# Mutations at the interface of a nanobody and a DUF86 domain-containing protein

The starting design was a 124-residue nanobody set against a helical surface of a DUF86 domain-containing protein from an uncultured Selenomonas species. All structures and outcomes reported here were predicted by a structural model and, though plausible, remain unverified by experiment.

Target sequence: MIISERDAHILQKMTQHCDEIYETLQYFGATKEEFLGNSICHGAACMEFQLVGEGIKLLSRNILGNGPEVPWNRIQEMGDFIGTQYYNADFEKIWDRIHEDIPVLREYCANLLKENNYEIIRVSPIPRK

Starting nanobody sequence: QVQLVESGGGLVQAGGSLRLSCAASRRDLRYYIFAWFRQAPGKEREFVAKIDWFDGSTTYGDSVKGRFTISRDKGKNTVYLQMDSLKPEDTAVYYCAAILKGRSTNRAEGYQYWGQGTQVTVSS

Here is the predicted structure of the unmutated complex.
């Protein structure tokens, strides 16, 4: 499908935020135990997750309809929960969304960008010590 | 979009070992599960093993558990299958496959990307 420049920019940001979630997890060793127990880790990852959810709200509706396999509502609802009720966050559920849902959304966004000749904005790796 | 190229197949005697390699062309593999499947003549593709590229977690088919080890080398964008204690029943074409983490399965029908396969023959 053909996309507007506005939607392309939103897709680029969403893809970047997906990659930032995974960079954050990788920096802390990529384990569920670290994510659940380290507030710096899950705090940073959750901020990026929330921004993915904000991107969904801004996208033209036909882009969502063109990707019915993407769990748009589940991601957006988790993002909204993070943004409004973080003190009640269920990090087990957030971990599940990161590993089950984020890859599907990220692939859809990246493929749509490539089909329309837009680049994927690269995330700089966080150096490990 | 992901190209997978297997290597390391060959002829080996029962009780022997082989290591298969699967080179992936994509630079960001973090969103993917990689699997080995095998297909003997006249049979359906059988699940052998899978690995989550990101966290390294593994799952094995019952027929190979304890004898085969799946691993990955992030620096080389390569998945390995170490096959020890090989049996004639392990004779098959071995395929590398990839799927998004959110779609992970032990069924061949779910996998999005496939290599061309490498023959493994175990003589008695």
């Amino acid at each position: 499908m053909i996309i507007s420049e506005r939607d392309a920019h939103i897709l680029q940001k969403m893809t970047q935020h997906c990659d930032e979630i995974y960079e954050t997890l990788q920096y802390f060793g990529a384990t569920k135990e670290e994510f659940l127990g380290n507030s710096i880790c899950h705090g940073a990852a959750c901020m990026e997750f929330q921004l993915v959810g904000e991107g969904i709200k801004l996208l033209s509706r036909n882009i969502l309809g063109n990707g019915p396999e993407v769990p748009w509502n589940r991601i957006q609802e988790m993002g909204d929960f993070i943004g409004t009720q973080y003190y009640n966050a269920d990090f087990e559920k957030i971990w599940d969304r990161i590993h089950e849902d984020i890859p599907v959304l990220r692939e859809y966004c990246a493929n749509l960008l490539k089909e329309n000749n837009y680049e994927i904005i690269r995330v700089s790796p966080i150096p490990r010590k | 979009q992901v190209q997978l190229v297997e290597s390391g197949g060959g002829l080996v005697q029962a009780g022997g070992s082989l290591r298969l390699s699967c080179a992936a062309s994509r630079r960001d593999l973090r969103y993917y599960i990689f699997a080995w499947f095998r297909q003997a003549p006249g049979k359906e593709r059988e699940f052998v093993a899978k690995i989550d590229w990101f966290d390294g977690s593994t799952t094995y088919g019952d027929s190979v558990k304890g004898r085969f080890t799946i691993s990955r080398d992030k620096g080389k964008n390569t998945v390995y299958l170490q096959m020890d204690s090989l049996k004639p029943e392990d004779t098959a074409v071995y395929y590398c496959a990839a799927i998004l983490k959110g779609r992970s399965t032990n069924r061949a029908e779910g996998y999005q990307y496939w290599g061309q396969g490498t023959q493994v023959t175990v003589s008695s």

Residues are numbered sequentially along each chain, not by an antibody scheme. In CDR1, Arg26, Arg30, Tyr31 and Tyr32 made polar contacts with the target's Asp19, Glu23 and Glu107. Phe54 of CDR2 lay against the target's Tyr22 and its neighbours, while Leu100 and Lys101 of CDR3 met the target's Pro103. Each design was compared with the parent, the leading sequence at that point.

## D28E/F54A

Predicted affinity fell sharply with D28E/F54A. The model could not place this nanobody with confidence. In the parent, Phe54 covered the target's Tyr22, Leu25, Gln26, Ala30 and His99, a surface that alanine is too small to span. Glutamate at position 28 also kept a negative charge where the parent's lay near the target's Asp19. Either mutation could have been responsible.

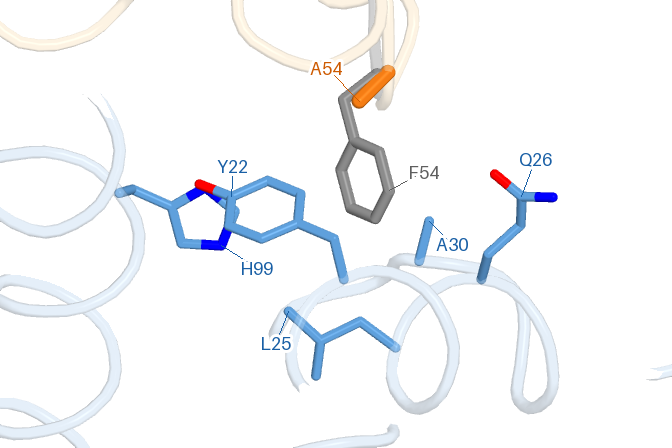
F54A laid onto the parent's pose, with the old side chain in gray, the new one in orange and the target's Tyr22, Leu25, Gln26, Ala30 and His99 in blue. Here and below, any dashes link polar atoms that lie close in one sampled model; the discussion ignores those that don't recur across predictions.

## F54Y

F54Y was predicted to be severely damaging. The tyrosine hydrogen-bonded to the target backbone at Tyr22 and Gln26 but gave up contact with Leu25 and His99, and the nanobody's Lys101 lost its hydrogen bond to the target's His99. Accommodating the hydroxyl may have shifted the ring off a patch better suited to a nonpolar side chain.

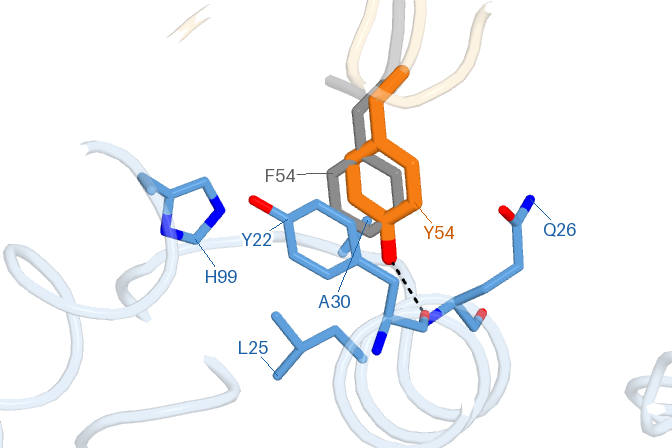
F54Y beside the target's Tyr22, Leu25, Gln26, Ala30 and His99.

## D28T/Y31E

By the model, D28T/Y31E was far less likely to bind. No reliable arrangement of the complex emerged. The parent's Tyr31 had hydrogen-bonded to the target's Asp19 and the backbone of Cys18 and Asp19, while resting against Tyr22, Pro103 and Arg106. Glutamate would replace that ring with an acid near Asp19, a plausible cost, although it was not separated from that of D28T.

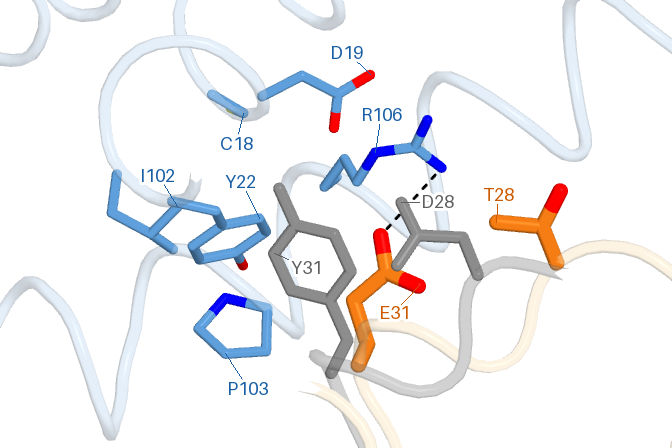
D28T/Y31E with the target's Cys18, Asp19, Tyr22, Ile102, Pro103 and Arg106.

## R30H

R30H was expected to hurt binding. The nanobody's Arg30 had lain along the target's Tyr22 and Glu23, forming a salt bridge with the latter. Histidine, shorter and mostly uncharged, kept only the Tyr22 contact, and new contacts elsewhere evidently did not compensate.

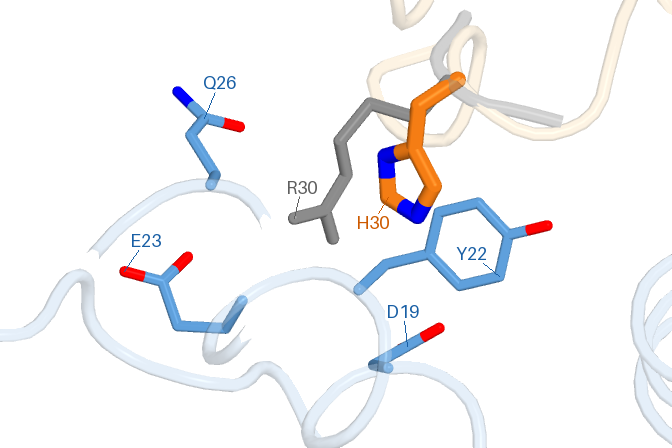
R30H near the target's Asp19, Tyr22, Glu23 and Gln26.

## R30M/D55S

R30M/D55S was predicted to be tolerated, with little change, and the parent was retained. Methionine also lost the salt bridge but lay against the target's Asp19 and Tyr22. In CDR2, Asp55 had only grazed the target's Ala30, and serine made no lasting contact. The salt bridge thus appeared dispensable in this combination, perhaps because a long, flexible side chain fitted where histidine's ring did less well.

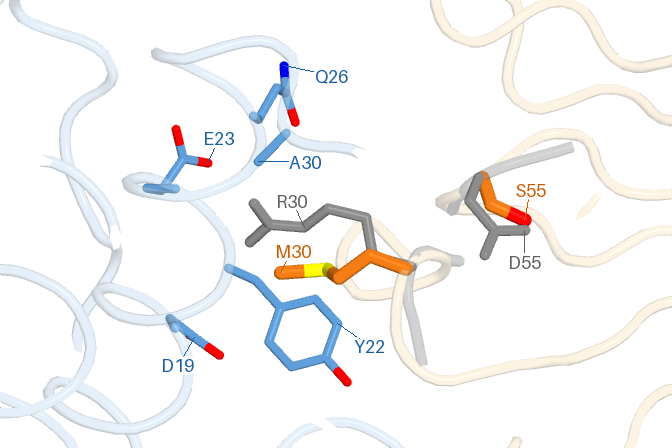
R30M/D55S with the target's Asp19, Tyr22, Glu23, Gln26 and Ala30.

## R26Q

Predicted affinity rose with R26Q, and this design became the parent. The nanobody's Arg26 had formed a salt bridge with the target's Glu107, but also sat near the positively charged Arg106 and Lys114. The neutral glutamine made no persistent contact, suggesting that relief from repulsion outweighed the lost ion pair. The nanobody's Arg27, Tyr32 and Leu100 also gained packing against the target's Arg122, Glu107 and Val104, respectively.

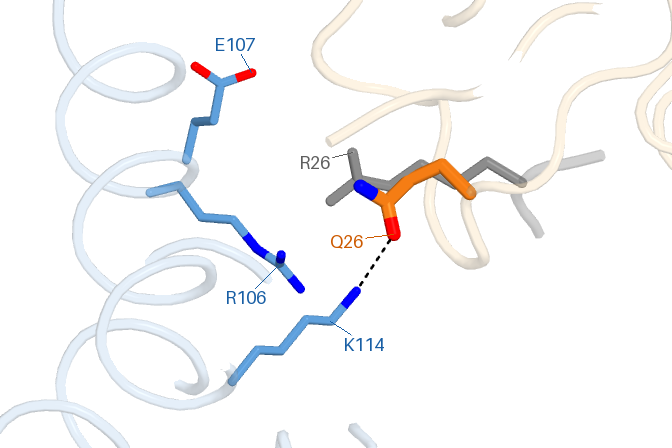
R26Q near the target's Arg106, Glu107 and Lys114.

## D28T

On its own, D28T was predicted to diminish binding. Threonine removed the negative charge near the target's Asp19 and leaned against its Arg106, but the nanobody's Arg27 and Tyr32 lost their newly acquired packing. Removing a like charge was therefore not enough. The aspartate may have helped to shape CDR1.

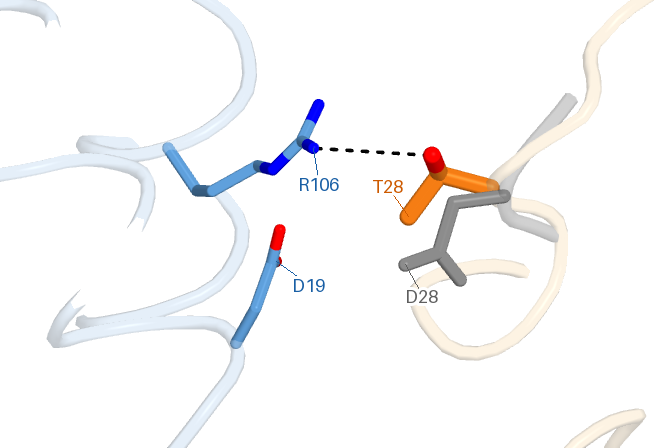
D28T with the target's Asp19 and Arg106.

## R103Y

Predicted affinity dropped steeply with R103Y. The model found no convincing binding position. In the parent, Arg103 of CDR3 hydrogen-bonded to the backbone of the target's Glu69, in a loop, and lay against its Val104. A rigid, uncharged tyrosine probably could not reproduce that reach and bonding.

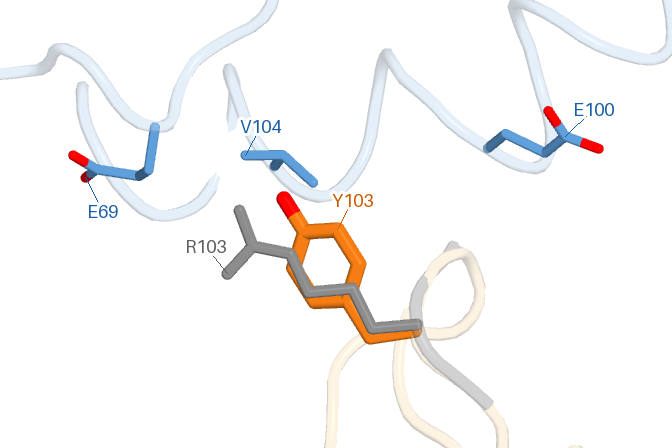
R103Y laid onto the parent's pose, with the target's Glu69, Glu100 and Val104.

## L100Y/R103S

L100Y/R103S was expected to hurt binding badly. The placement of the nanobody was again uncertain. Its Leu100 had fitted against the target's Pro103, Val104 and Glu107, where tyrosine may have been too bulky, while serine would fall short of the contacts made by the nanobody's Arg103. The two effects could not be disentangled.

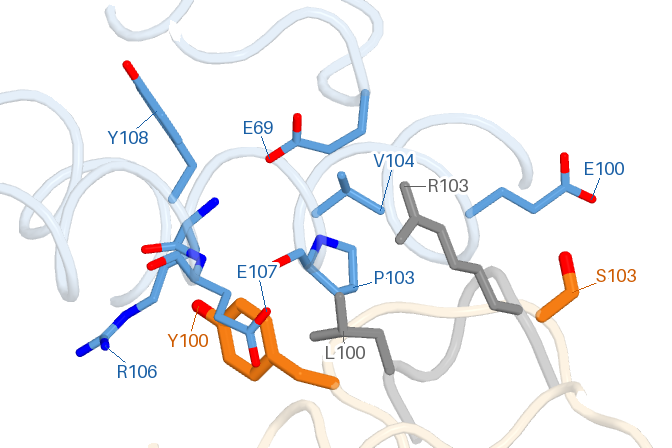
L100Y/R103S laid onto the parent's pose, with the target's Glu69, Glu100, Pro103, Val104, Arg106, Glu107 and Tyr108.

## R30A/Y31F

The model judged R30A/Y31F much less likely to bind. It yielded no dependable complex. Alanine removed the long side chain that had reached the target's Tyr22 and Glu23, and phenylalanine removed the hydroxyl available for hydrogen bonding around the target's Cys18 and Asp19. Keeping a ring at position 31 did not suffice in this pairing.

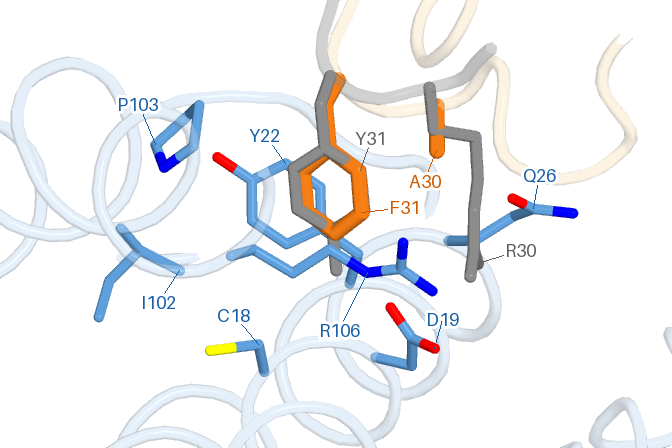
R30A/Y31F with the target's Cys18, Asp19, Tyr22, Gln26, Ile102, Pro103 and Arg106.

## Y31F/Y32N

Y31F/Y32N was predicted to be highly damaging. Its binding geometry remained unresolved. Besides deleting the hydroxyl of the nanobody's Tyr31, it replaced Tyr32, which had touched and hydrogen-bonded to the target's Glu107, with a much smaller residue. The result was consistent with a need for Tyr31 but did not isolate it.

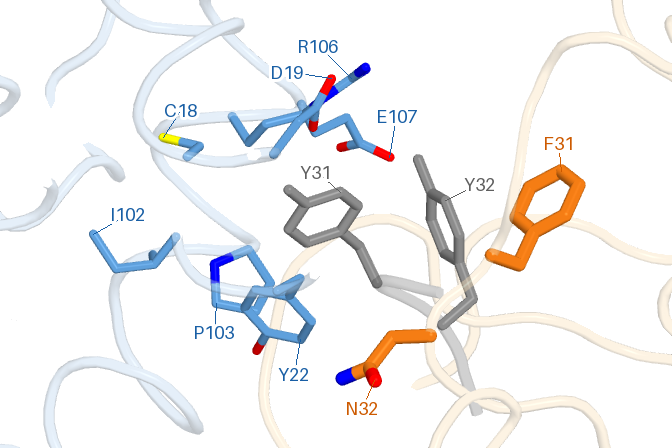
Y31F/Y32N laid onto the parent's pose, with the target's Cys18, Asp19, Tyr22, Ile102, Pro103, Arg106 and Glu107.

## R27G/Y32F

R27G/Y32F was predicted to boost binding and was carried forward as the new parent. The nanobody's Arg27 had pressed against the target's Arg122, pairing two positive charges, and glycine ended that contact. Phe32 only brushed the target's Glu107, which gained a hydrogen bond from the backbone of the nanobody's Gln1. Reduced repulsion was a plausible explanation, though neither mutation was tested alone. The hydroxyl at position 32 was evidently expendable here.

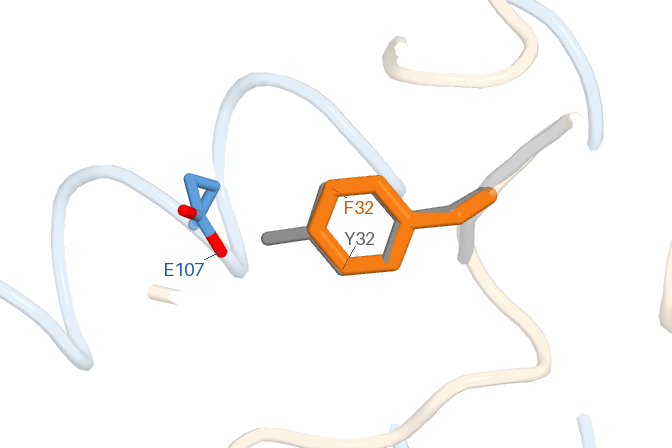
Y32F beside the target's Glu107.

## R30Y/F54L

With R30Y/F54L, predicted affinity fell a long way. The nanobody's Tyr30 still met the target's Tyr22 and Glu23, but exchanged the salt bridge for a hydrogen bond and lost a bond that arginine had made to the target's Gln26 in this parent. Leu54 missed the target's Leu25, as Tyr54 had, and the nanobody's Lys101 slipped off the target's Pro103. Either mutation might have unsettled the interface.

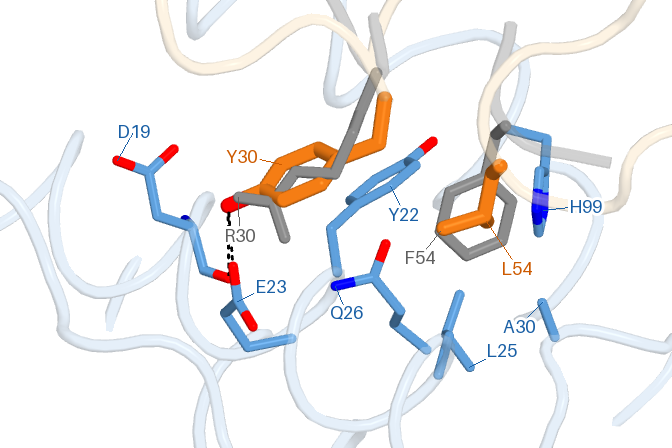
R30Y/F54L with the target's Asp19, Tyr22, Glu23, Leu25, Gln26, Ala30 and His99.

## D28G

D28G was predicted to diminish binding greatly. Glycine removed the charge near the target's Asp19 and scarcely reached its Arg106, while the nanobody's Arg30 and Lys101 lost hydrogen bonds to the target's Gln26 and His99, respectively. As with threonine, the losses arose elsewhere, again suggesting that aspartate supported the conformation of CDR1.

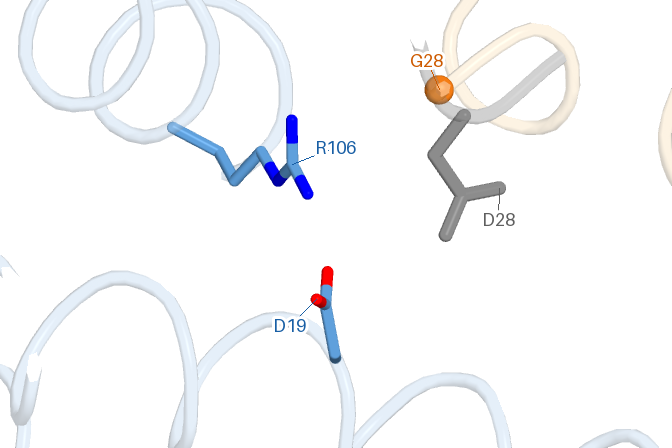
D28G near the target's Asp19 and Arg106.

## L100F

By the model, L100F was far less likely to bind. Phenylalanine touched the same target residues as leucine, namely Pro103, Val104 and Glu107, but the nanobody's adjacent Lys101 lost contact with Pro103. The larger ring may have displaced CDR3, although the contacts alone did not explain so large an effect.

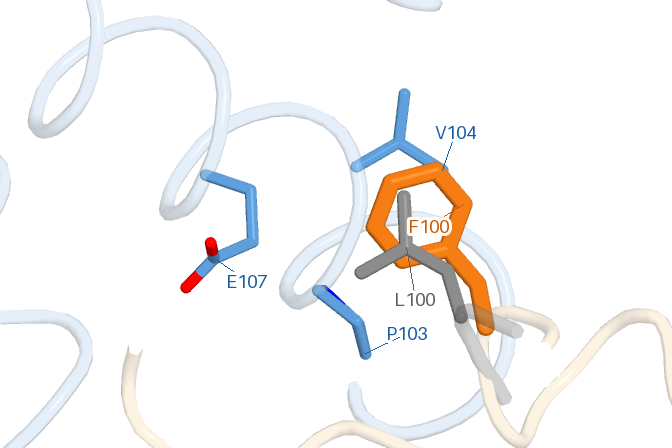
L100F against the target's Pro103, Val104 and Glu107.

## The final design

The best design overall was R26Q/R27G/Y32F, which had a confidently modelled interface and higher predicted affinity than the start. In this complex the nanobody's Gln26 hydrogen-bonded to the target's Lys114, and its Tyr113 to the target's Glu107.

Final nanobody sequence: QVQLVESGGGLVQAGGSLRLSCAASQGDLRYFIFAWFRQAPGKEREFVAKIDWFDGSTTYGDSVKGRFTISRDKGKNTVYLQMDSLKPEDTAVYYCAAILKGRSTNRAEGYQYWGQGTQVTVSS

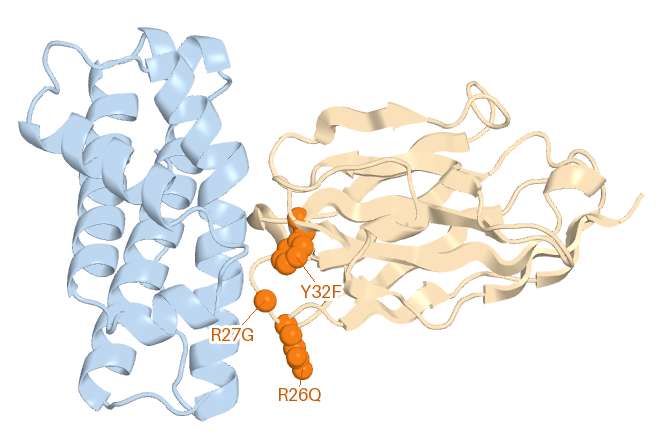
The whole final complex, with the target in pale blue, the nanobody in pale orange and the side chains that differ from the start as orange spheres.

## What the target wants from a binder

The predictions favored an interface centred on the target's Tyr22 and Pro103. On the nanobody, this meant a nonpolar phenylalanine at position 54 reaching the target's Leu25, and a tyrosine at 31 bonding near its Asp19, although Tyr31 was never changed alone. Position 30 suited a long, flexible side chain such as arginine or, alongside D55S, methionine. In CDR3, the model preferred leucine to an aromatic ring at 100 and arginine at 103 reaching the target's Glu69. Lys101 was never varied, but its contacts with the target's His99 or Pro103 were lost in several designs predicted to bind less well.

The predictions argued against positive charge at nanobody position 26, near the target's Arg106 and Lys114, and possibly at 27, near its Arg122. They also disfavored replacing the nanobody's Asp28 despite its acidic neighbour, or adding a hydroxyl at 54 for the sake of extra hydrogen bonds.